A nanobody against a helical face of a 14-3-3 protein

The nanobody covers a largely helical surface of a vertebrate 14-3-3 domain-containing protein, where aliphatic and aromatic side chains are bordered by polar and acidic ones. Nothing here has been assayed: the structures and all effects on binding are a model's predictions.

Target sequence: MEKTKTELRDNCNDVLSLLEKFFIPNASQEESKVFYLKMKGDYYCYLTEVTAGDDKKGIMDQSQQAYQEAFEISKKEMQPTYPIRLGLALNFSVFY

Starting nanobody: QVQLQESGGGLVQAGGSLRLSCAASGNISSITAMGWYRQAPGKERELVASIFPGDLPYYADSVKGRFTISRDNAKNTVYLQMNSLKPEDTAVYYCAAASSSRALLIIVRPSLYDYWGQGTQVTVSS

Modelled complex:
């Protein structure tokens, strides 16, 4: 079923809350942590699409921070050709 | 393209234990999360437990401390160990699986699981 802006915002906030409060802190394996941090970046990015004006920049900064952290871990733990590393590199291009 | 086969259901007395199994086959490389839902007569299907990447479990409040979800990746099988069973646990238990595009959204929107098993009956007598 198609989603309203309010439903999209609620979905993003709910997922982001789960990531912050449970999944990222409990991800003991580096590959899992990269997976959840990328998802945090993605969901902040989605949130910007339903957020107005001045609030958008702070949310974009949160997305970029999450992607940056995922990328730094992935450089240490994964090969450059792993699909998740390539996806992170593409997501960074949106900010620069 | 993904088939889920449940087993392990049955009749048990209150306080007893059962272990459910769900074997996945087909295009399983796309599966990110698997879990168990249950539906009692006259009630909506509800989350019991899910297991996510990194073998991270998530439980409904009603089963925390009594049920344990686990995964054997070599067998593509998810288990639900159910201890200290109560008559209120009586339901049809469904195995479910979600693709990577669903991510964690399935916790907040449980109906978004992509694949479902046929269900296995669990009956807990008082």
């Amino acid at each position: 079923m198609e989603k309203t802006k309010t439903e999209l915002r609620d979905n993003c906030n709910d997922v982001l809350s789960l990531l912050e409060k449970f999944f990222i802190p409990n991800a003991s394996q580096e590959e899992s942590k990269v997976f959840y941090l990328k998802m945090k970046g993605d969901y902040y990015c989605y949130l910007t699409e339903v957020t107005a004006g001045d609030d958008k920049k702070g949310i974009m900064d949160q997305s970029q921070q999450a992607y940056q952290e995922a990328f730094e871990i992935s450089k240490k733990e994964m090969q450059p050709t792993y699909p998740i590393r390539l996806g992170l590199a593409l997501n960074f291009s949106v900010f620069y | 393209q993904v088939q889920l086969q449940e087993s392990g259901g049955g009749l048990v007395q209150a306080g007893g234990s059962l272990r459910l199994s769900c074997a996945a086959s087909g295009n399983i490389s796309s599966i990110t999360a698997m879990g168990w839902y249950r539906q009692a007569p006259g009630k909506e299907r509800e989350l019991v437990a899910s297991i996510f990447p990194g073998d991270l479990p998530y439980y409904a409040d009603s089963v925390k401390g009594r049920f344990t979800i686990s995964r054997d990746n070599a067998k593509n099988t998810v288990y639900l160990q159910m201890n200290s069973l109560k008559p209120e646990d009586t339901a049809v238990y469904y195995c479910a699986a979600a693709s990577s595009s669903r991510a964690l959204l399935i916790i907040v929107r449980p109906s978004l699981y992509d694949y479902w098993g046929q269900g296995t009956q669990v009956t807990v007598s008082s």

Numbering is sequential along each chain, with no antibody scheme. In the binder's CDR2, F52 and L56 rest on target F23, and P53 on target F35 and Y36. In CDR3, L104, L105 and I107 cover a hydrophobic patch made of target V15, L18, L19, F23 and M39, while R109 reaches target N11 and D14. All mutations are in the binder, and each mutant is built on and compared with the running best, initially the starting design.

P57->T with S100->G and S101->D is predicted to be favorable. In CDR3, S101 has no steady contact, whereas D101 lies against target Y43 and Y46, with a backbone hydrogen bond to the first and another hydrogen bond to the second. This plausibly outweighs the nearby negative charge of target D42, although no mutation is isolated. Position 57 in CDR2 still only grazes target F22, and position 100 still makes no steady contact. All three mutations enter the running best.

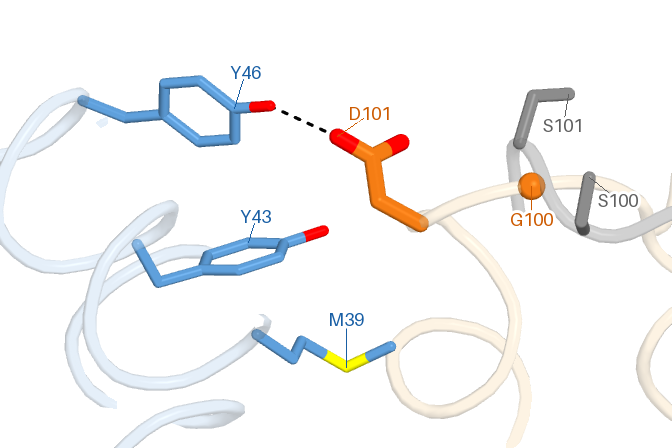
S101->D and S100->G near target M39, Y43 and Y46, with old side chains gray, new ones orange and target residues blue. Throughout, dashed lines are the polar contacts of just the one model drawn; a bond that most other predictions lack is treated as absent in the text.

When introduced into this binder, F52->Y with L105->I greatly impairs predicted binding. F52 ordinarily meets target F23, and L105 meets target N11 and V15. An added hydroxyl or a β-branch might disturb that packing, but the model cannot place the mutant reliably, so its contacts are unknown.

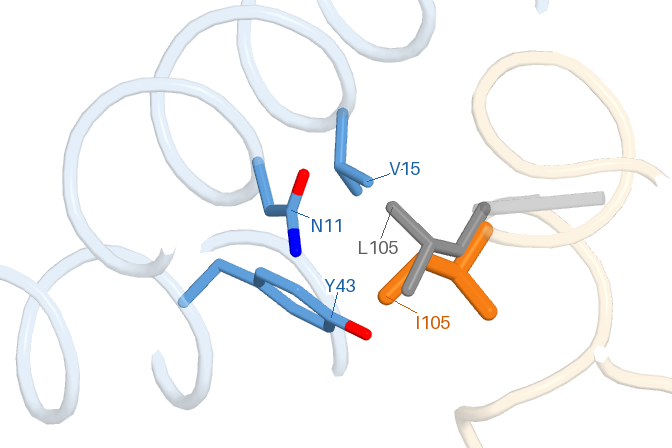
L105->I with target N11, V15 and Y43.

For F52->Y, L104->I and L105->F together, predicted affinity is compromised. L104 sits amid target V15, L19, F23, Y36 and M39, where even an isomer of leucine could fit differently. With its neighbor also enlarged and no dependable pose, the cause stays open.

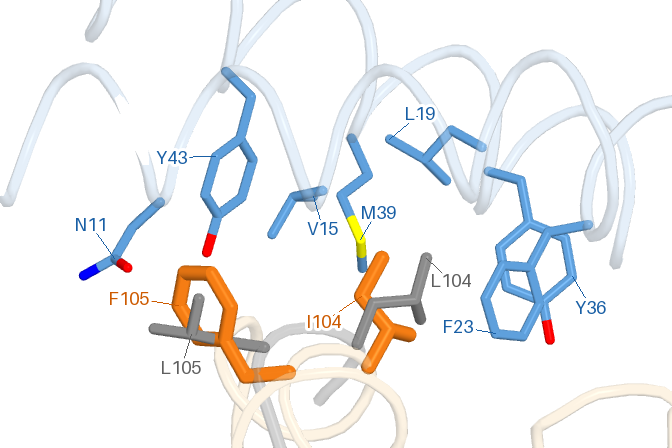
L104->I and L105->F with target residues including V15, L19, F23 and M39.

L105->N with V108->R and R109->L is computed to be strongly unfavorable. The original CDR3 residues contact target N11, V15 and D14, the last through V108's packing and R109's salt bridge. The mutant reverses their pattern of nonpolar and polar side chains, and its placement is uncertain.

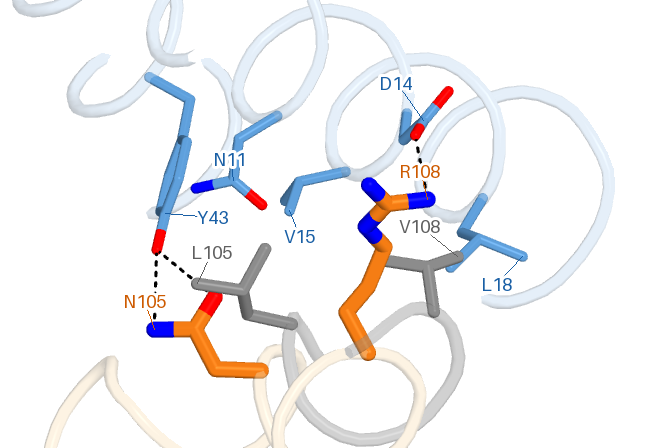
L105->N and V108->R with target N11, D14, V15 and L18.

Introducing F52->M and P53->K sharply weakens modelled binding. P53 normally rests on target F35 while its backbone hydrogen-bonds to target Y36. Trading two rings for flexible chains, one charged, may loosen CDR2 on this aromatic surface, though no trustworthy pose confirms it.

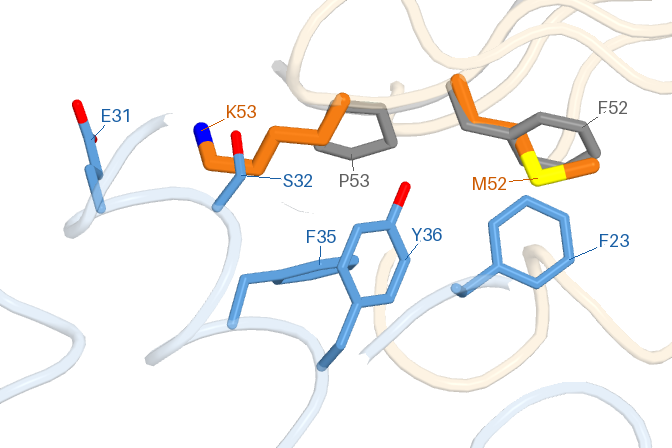
P53->K and F52->M with target residues including F23, F35 and Y36.

With R109->P, expected affinity is severely compromised. Arginine's hydrogen bond to target N11 and salt bridge to target D14 are unavailable to proline, which also restricts the backbone and lacks an amide hydrogen. No reliable pose emerges, and this mutant alone cannot separate side-chain from backbone effects.

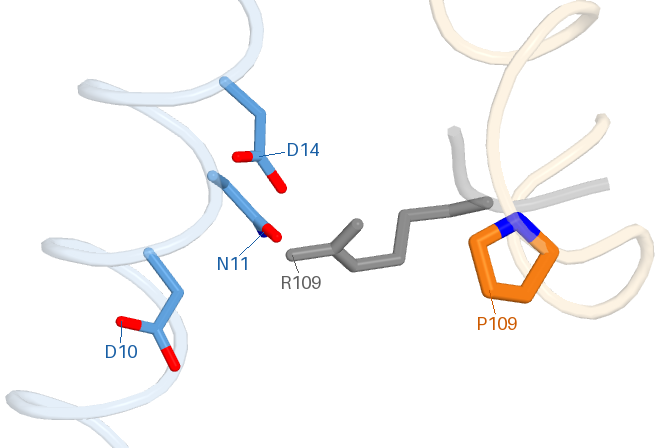
R109->P laid onto the earlier design's pose, beside target D10, N11 and D14.

R102->S with L104->F and R109->S is predicted to be unfavorable. R102 only brushes target Y43, so the larger changes seem to be a bulky ring at the hydrophobic patch and the removal of arginine beside target D14. The pose is too uncertain to assign blame.

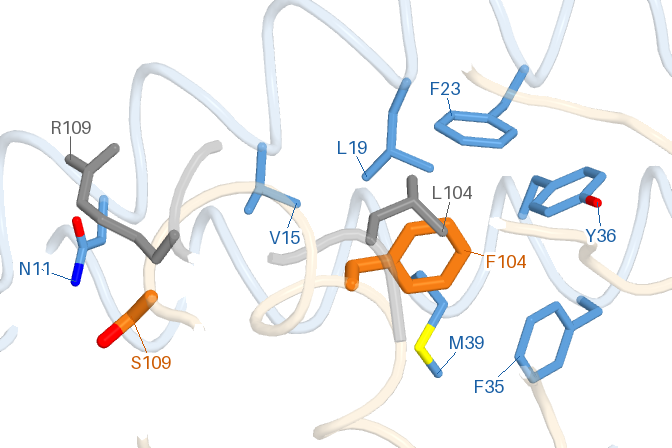
L104->F and R109->S with target residues including N11, L19, F23 and M39.

In this binder, L105->R with V108->A impairs predicted binding. A charge replaces the leucine beside target V15, and the valine against target D14 shrinks. Either could cost packing, but the model finds no convincing arrangement.

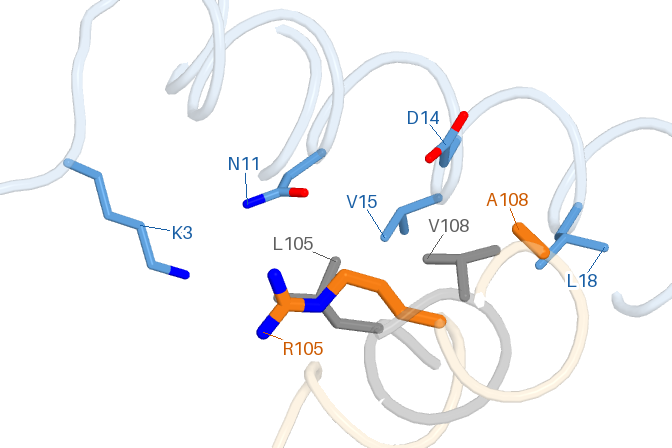
L105->R and V108->A with target residues including N11, D14 and V15.

For P53->R with L56->S, modelled affinity falls steeply. L56 spans target F23, N26 and Y36, a reach serine lacks, and P53 again gives way to a long cation. Weaker CDR2 packing is a reasonable guess, without a secure pose to check it.

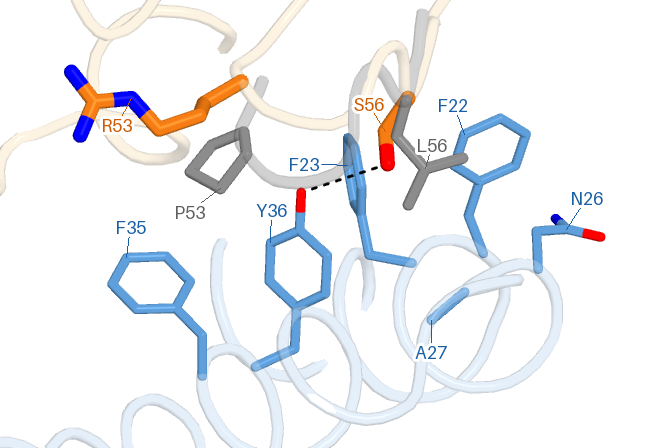
L56->S and P53->R with target residues including F23, N26, F35 and Y36.

D101->I is computed to be unfavorable. Isoleucine removes the like charge near target D42, but its side chain cannot hydrogen-bond to target Y46. Although the pose is unresolved, the result suggests that a branched hydrophobe suits this spot poorly.

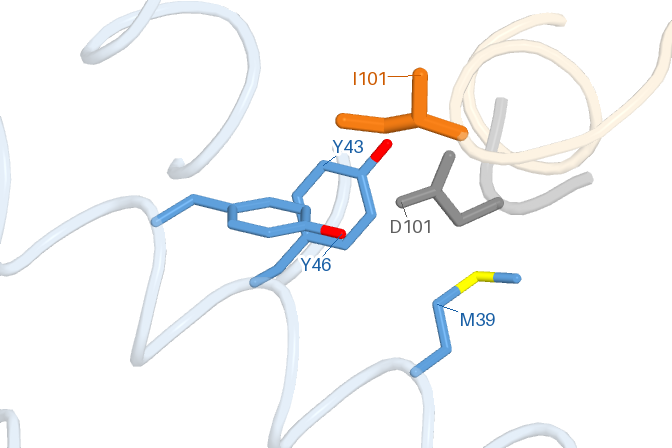
D101->I laid onto the earlier design's pose, beside target M39, Y43 and Y46.

Introducing R109->T has essentially no effect on predicted binding. Threonine keeps a hydrogen bond to target N11 but gives up the salt bridge to target D14, and V108 takes over from L105 in packing against target N11. The salt bridge thus looks dispensable, and proline's problem may lie in the backbone. The running best keeps R109.

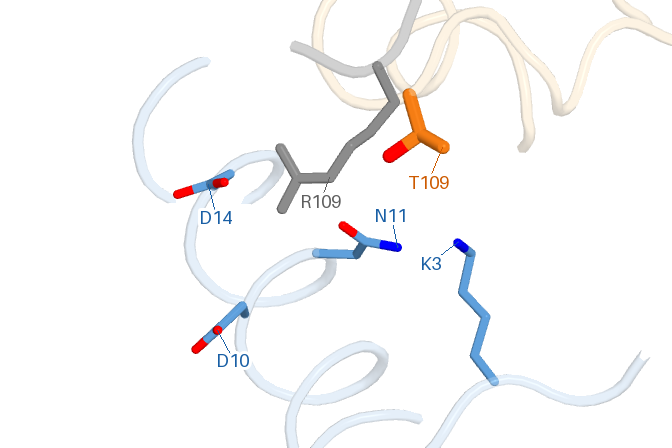
R109->T with target K3, D10, N11 and D14.

With P53->L, G54->L and R109->K, expected affinity is badly compromised. G54 in CDR2 just skims target Q29 and S32 and may leave little room for leucine, while the proline on target F35 is replaced too. Lysine preserves the charge at 109. No credible pose distinguishes these effects.

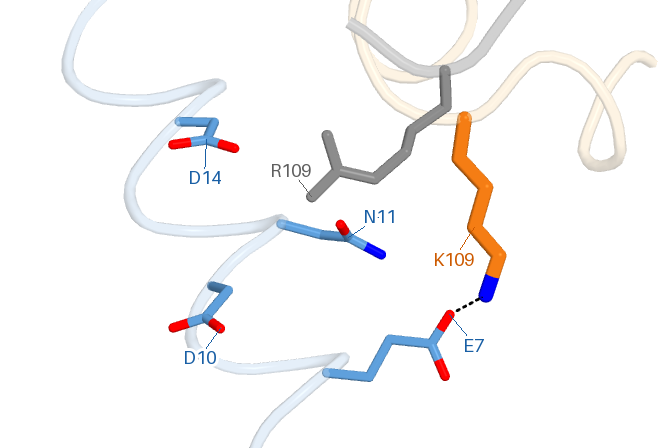
R109->K with target E7, D10, N11 and D14.

Y58->F with D101->M is predicted to be unfavorable. Position 58 in CDR2 has no steady contact in either the running best or the mutant. Methionine still lies against target Y43 and Y46 but loses the hydrogen bonds, echoing the isoleucine result. Elsewhere I107 gains target F22, while L104 loses target V15 and V108 loses target D14.

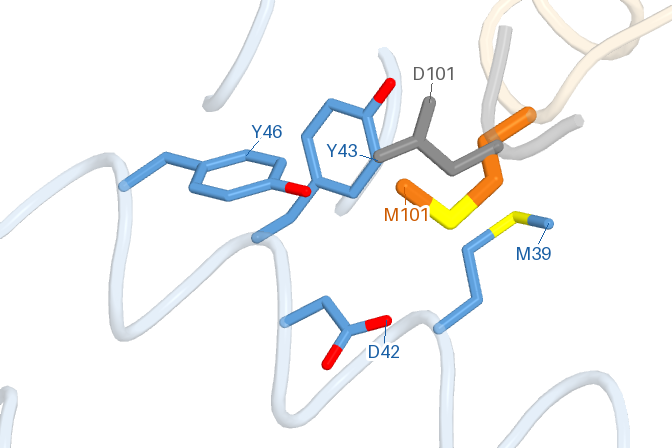
D101->M with target M39, D42, Y43 and Y46.

When introduced together, F52->Y and L104->M weaken modelled binding. Tyrosine still meets target F23, methionine touches the same residues as leucine, and D101 adds packing on target M39. These contacts do not explain the decline.

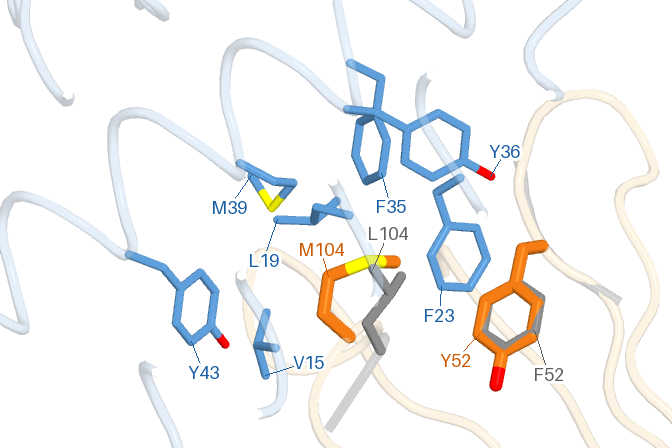
L104->M and F52->Y with target residues including L19, F23, Y36 and M39.

For I31->D with R109->K, predicted affinity is greatly improved. In CDR1, I31 makes no steady contact, but D31 settles against target F35. K109 only grazes target N11, without arginine's hydrogen bond or salt bridge. In CDR3, D101 gains packing on target D42 and V108 on target V15, while L105 loses its contacts. The gain may reflect this reseating, and neither mutation can be credited alone. Both are carried forward, and lysine's success here points to the CDR2 mutations as the likelier trouble in its earlier appearance.

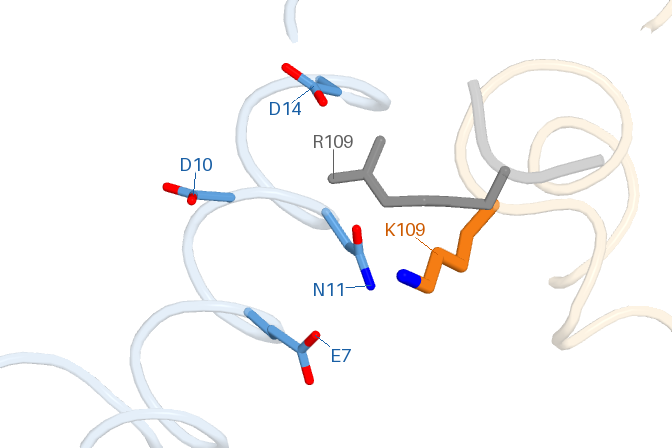
R109->K beside target E7, D10, N11 and D14.

Y113->I is computed to be favorable. Neither side chain at this CDR3 position steadily touches the target, so contacts offer no explanation, though an effect on loop shape is possible. It joins the running best.

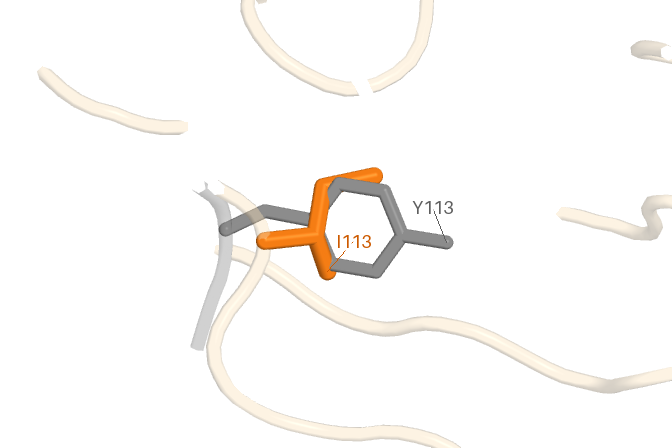
Y113->I, with no target residue close enough to be drawn.

Introducing F52->A with T57->F impairs predicted binding. Alanine still touches target F23 but offers far less surface, and F57 merely brushes target F22, as threonine does. P53 gains packing on target Y36, yet D101 loses its packing on target Y43 and Y46, suggesting that a CDR2 change can shift CDR3.

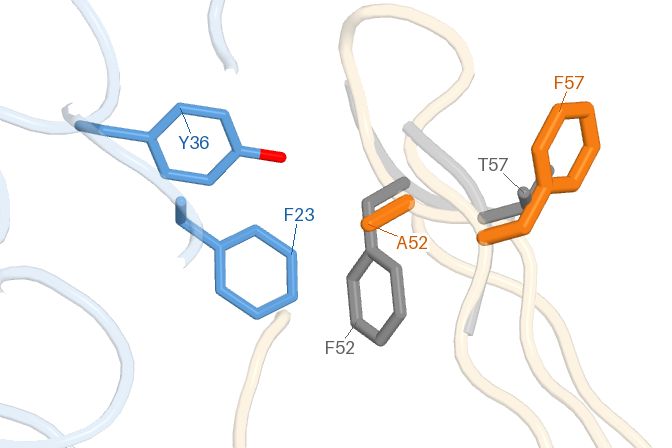
F52->A and T57->F with target F23 and Y36.

With D101->S, expected affinity is about unaltered. Serine keeps the backbone hydrogen bond to target Y43, losing aspartate's packing and its bond to target Y46 but also the like charge beside target D42. These may roughly cancel, which cautions against crediting aspartate alone for the first mutant's gain. The running best keeps D101.

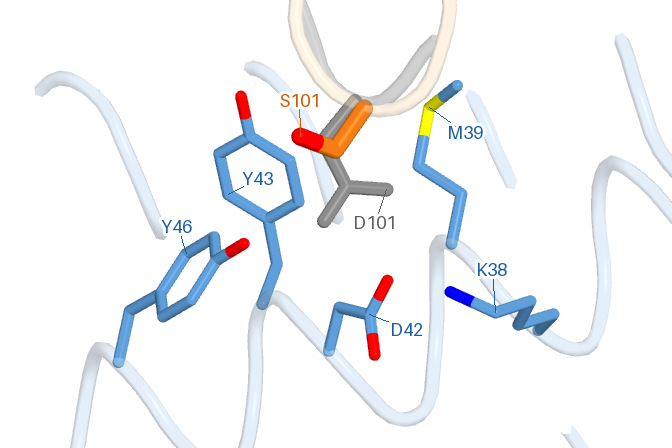
D101->S with target K38, M39, D42, Y43 and Y46.

The best design overall carries I31->D, P57->T, S100->G, S101->D, R109->K and Y113->I. It has a confidently modelled interface and is predicted to bind far better than the start.

Final nanobody: QVQLQESGGGLVQAGGSLRLSCAASGNISSDTAMGWYRQAPGKERELVASIFPGDLTYYADSVKGRFTISRDNAKNTVYLQMNSLKPEDTAVYYCAAASGDRALLIIVKPSLIDYWGQGTQVTVSS

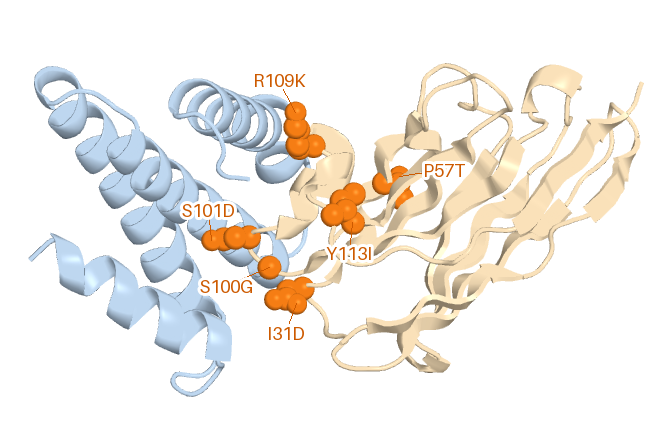
The whole final complex, with the target pale blue, the binder pale orange and side chains that differ from the start as orange spheres.

The predictions favor a hydrophobic center, with binder L104 and I107 over target V15, L18, L19, F23 and M39, and V108 beside target N11, D14 and V15. In CDR2 they favor keeping F52 and L56 on target F23, and P53 against target F35 and Y36. Every mutant altering binder position 52, 53, 56, 104, 105 or 108 fares worse, though always with several mutations at once.

At the edges, the predictions favor a small polar residue at binder position 101, aspartate or serine, whose backbone bonds to target Y43. Position 109 needs no salt bridge: threonine is tolerated, and lysine does well when paired with D31, which adds contact with target F35. Isoleucine is preferred to tyrosine at 113, away from the interface. The predictions argue against proline at 109, larger hydrophobes at 101, and combinations that replace P53 with a bulky or charged residue.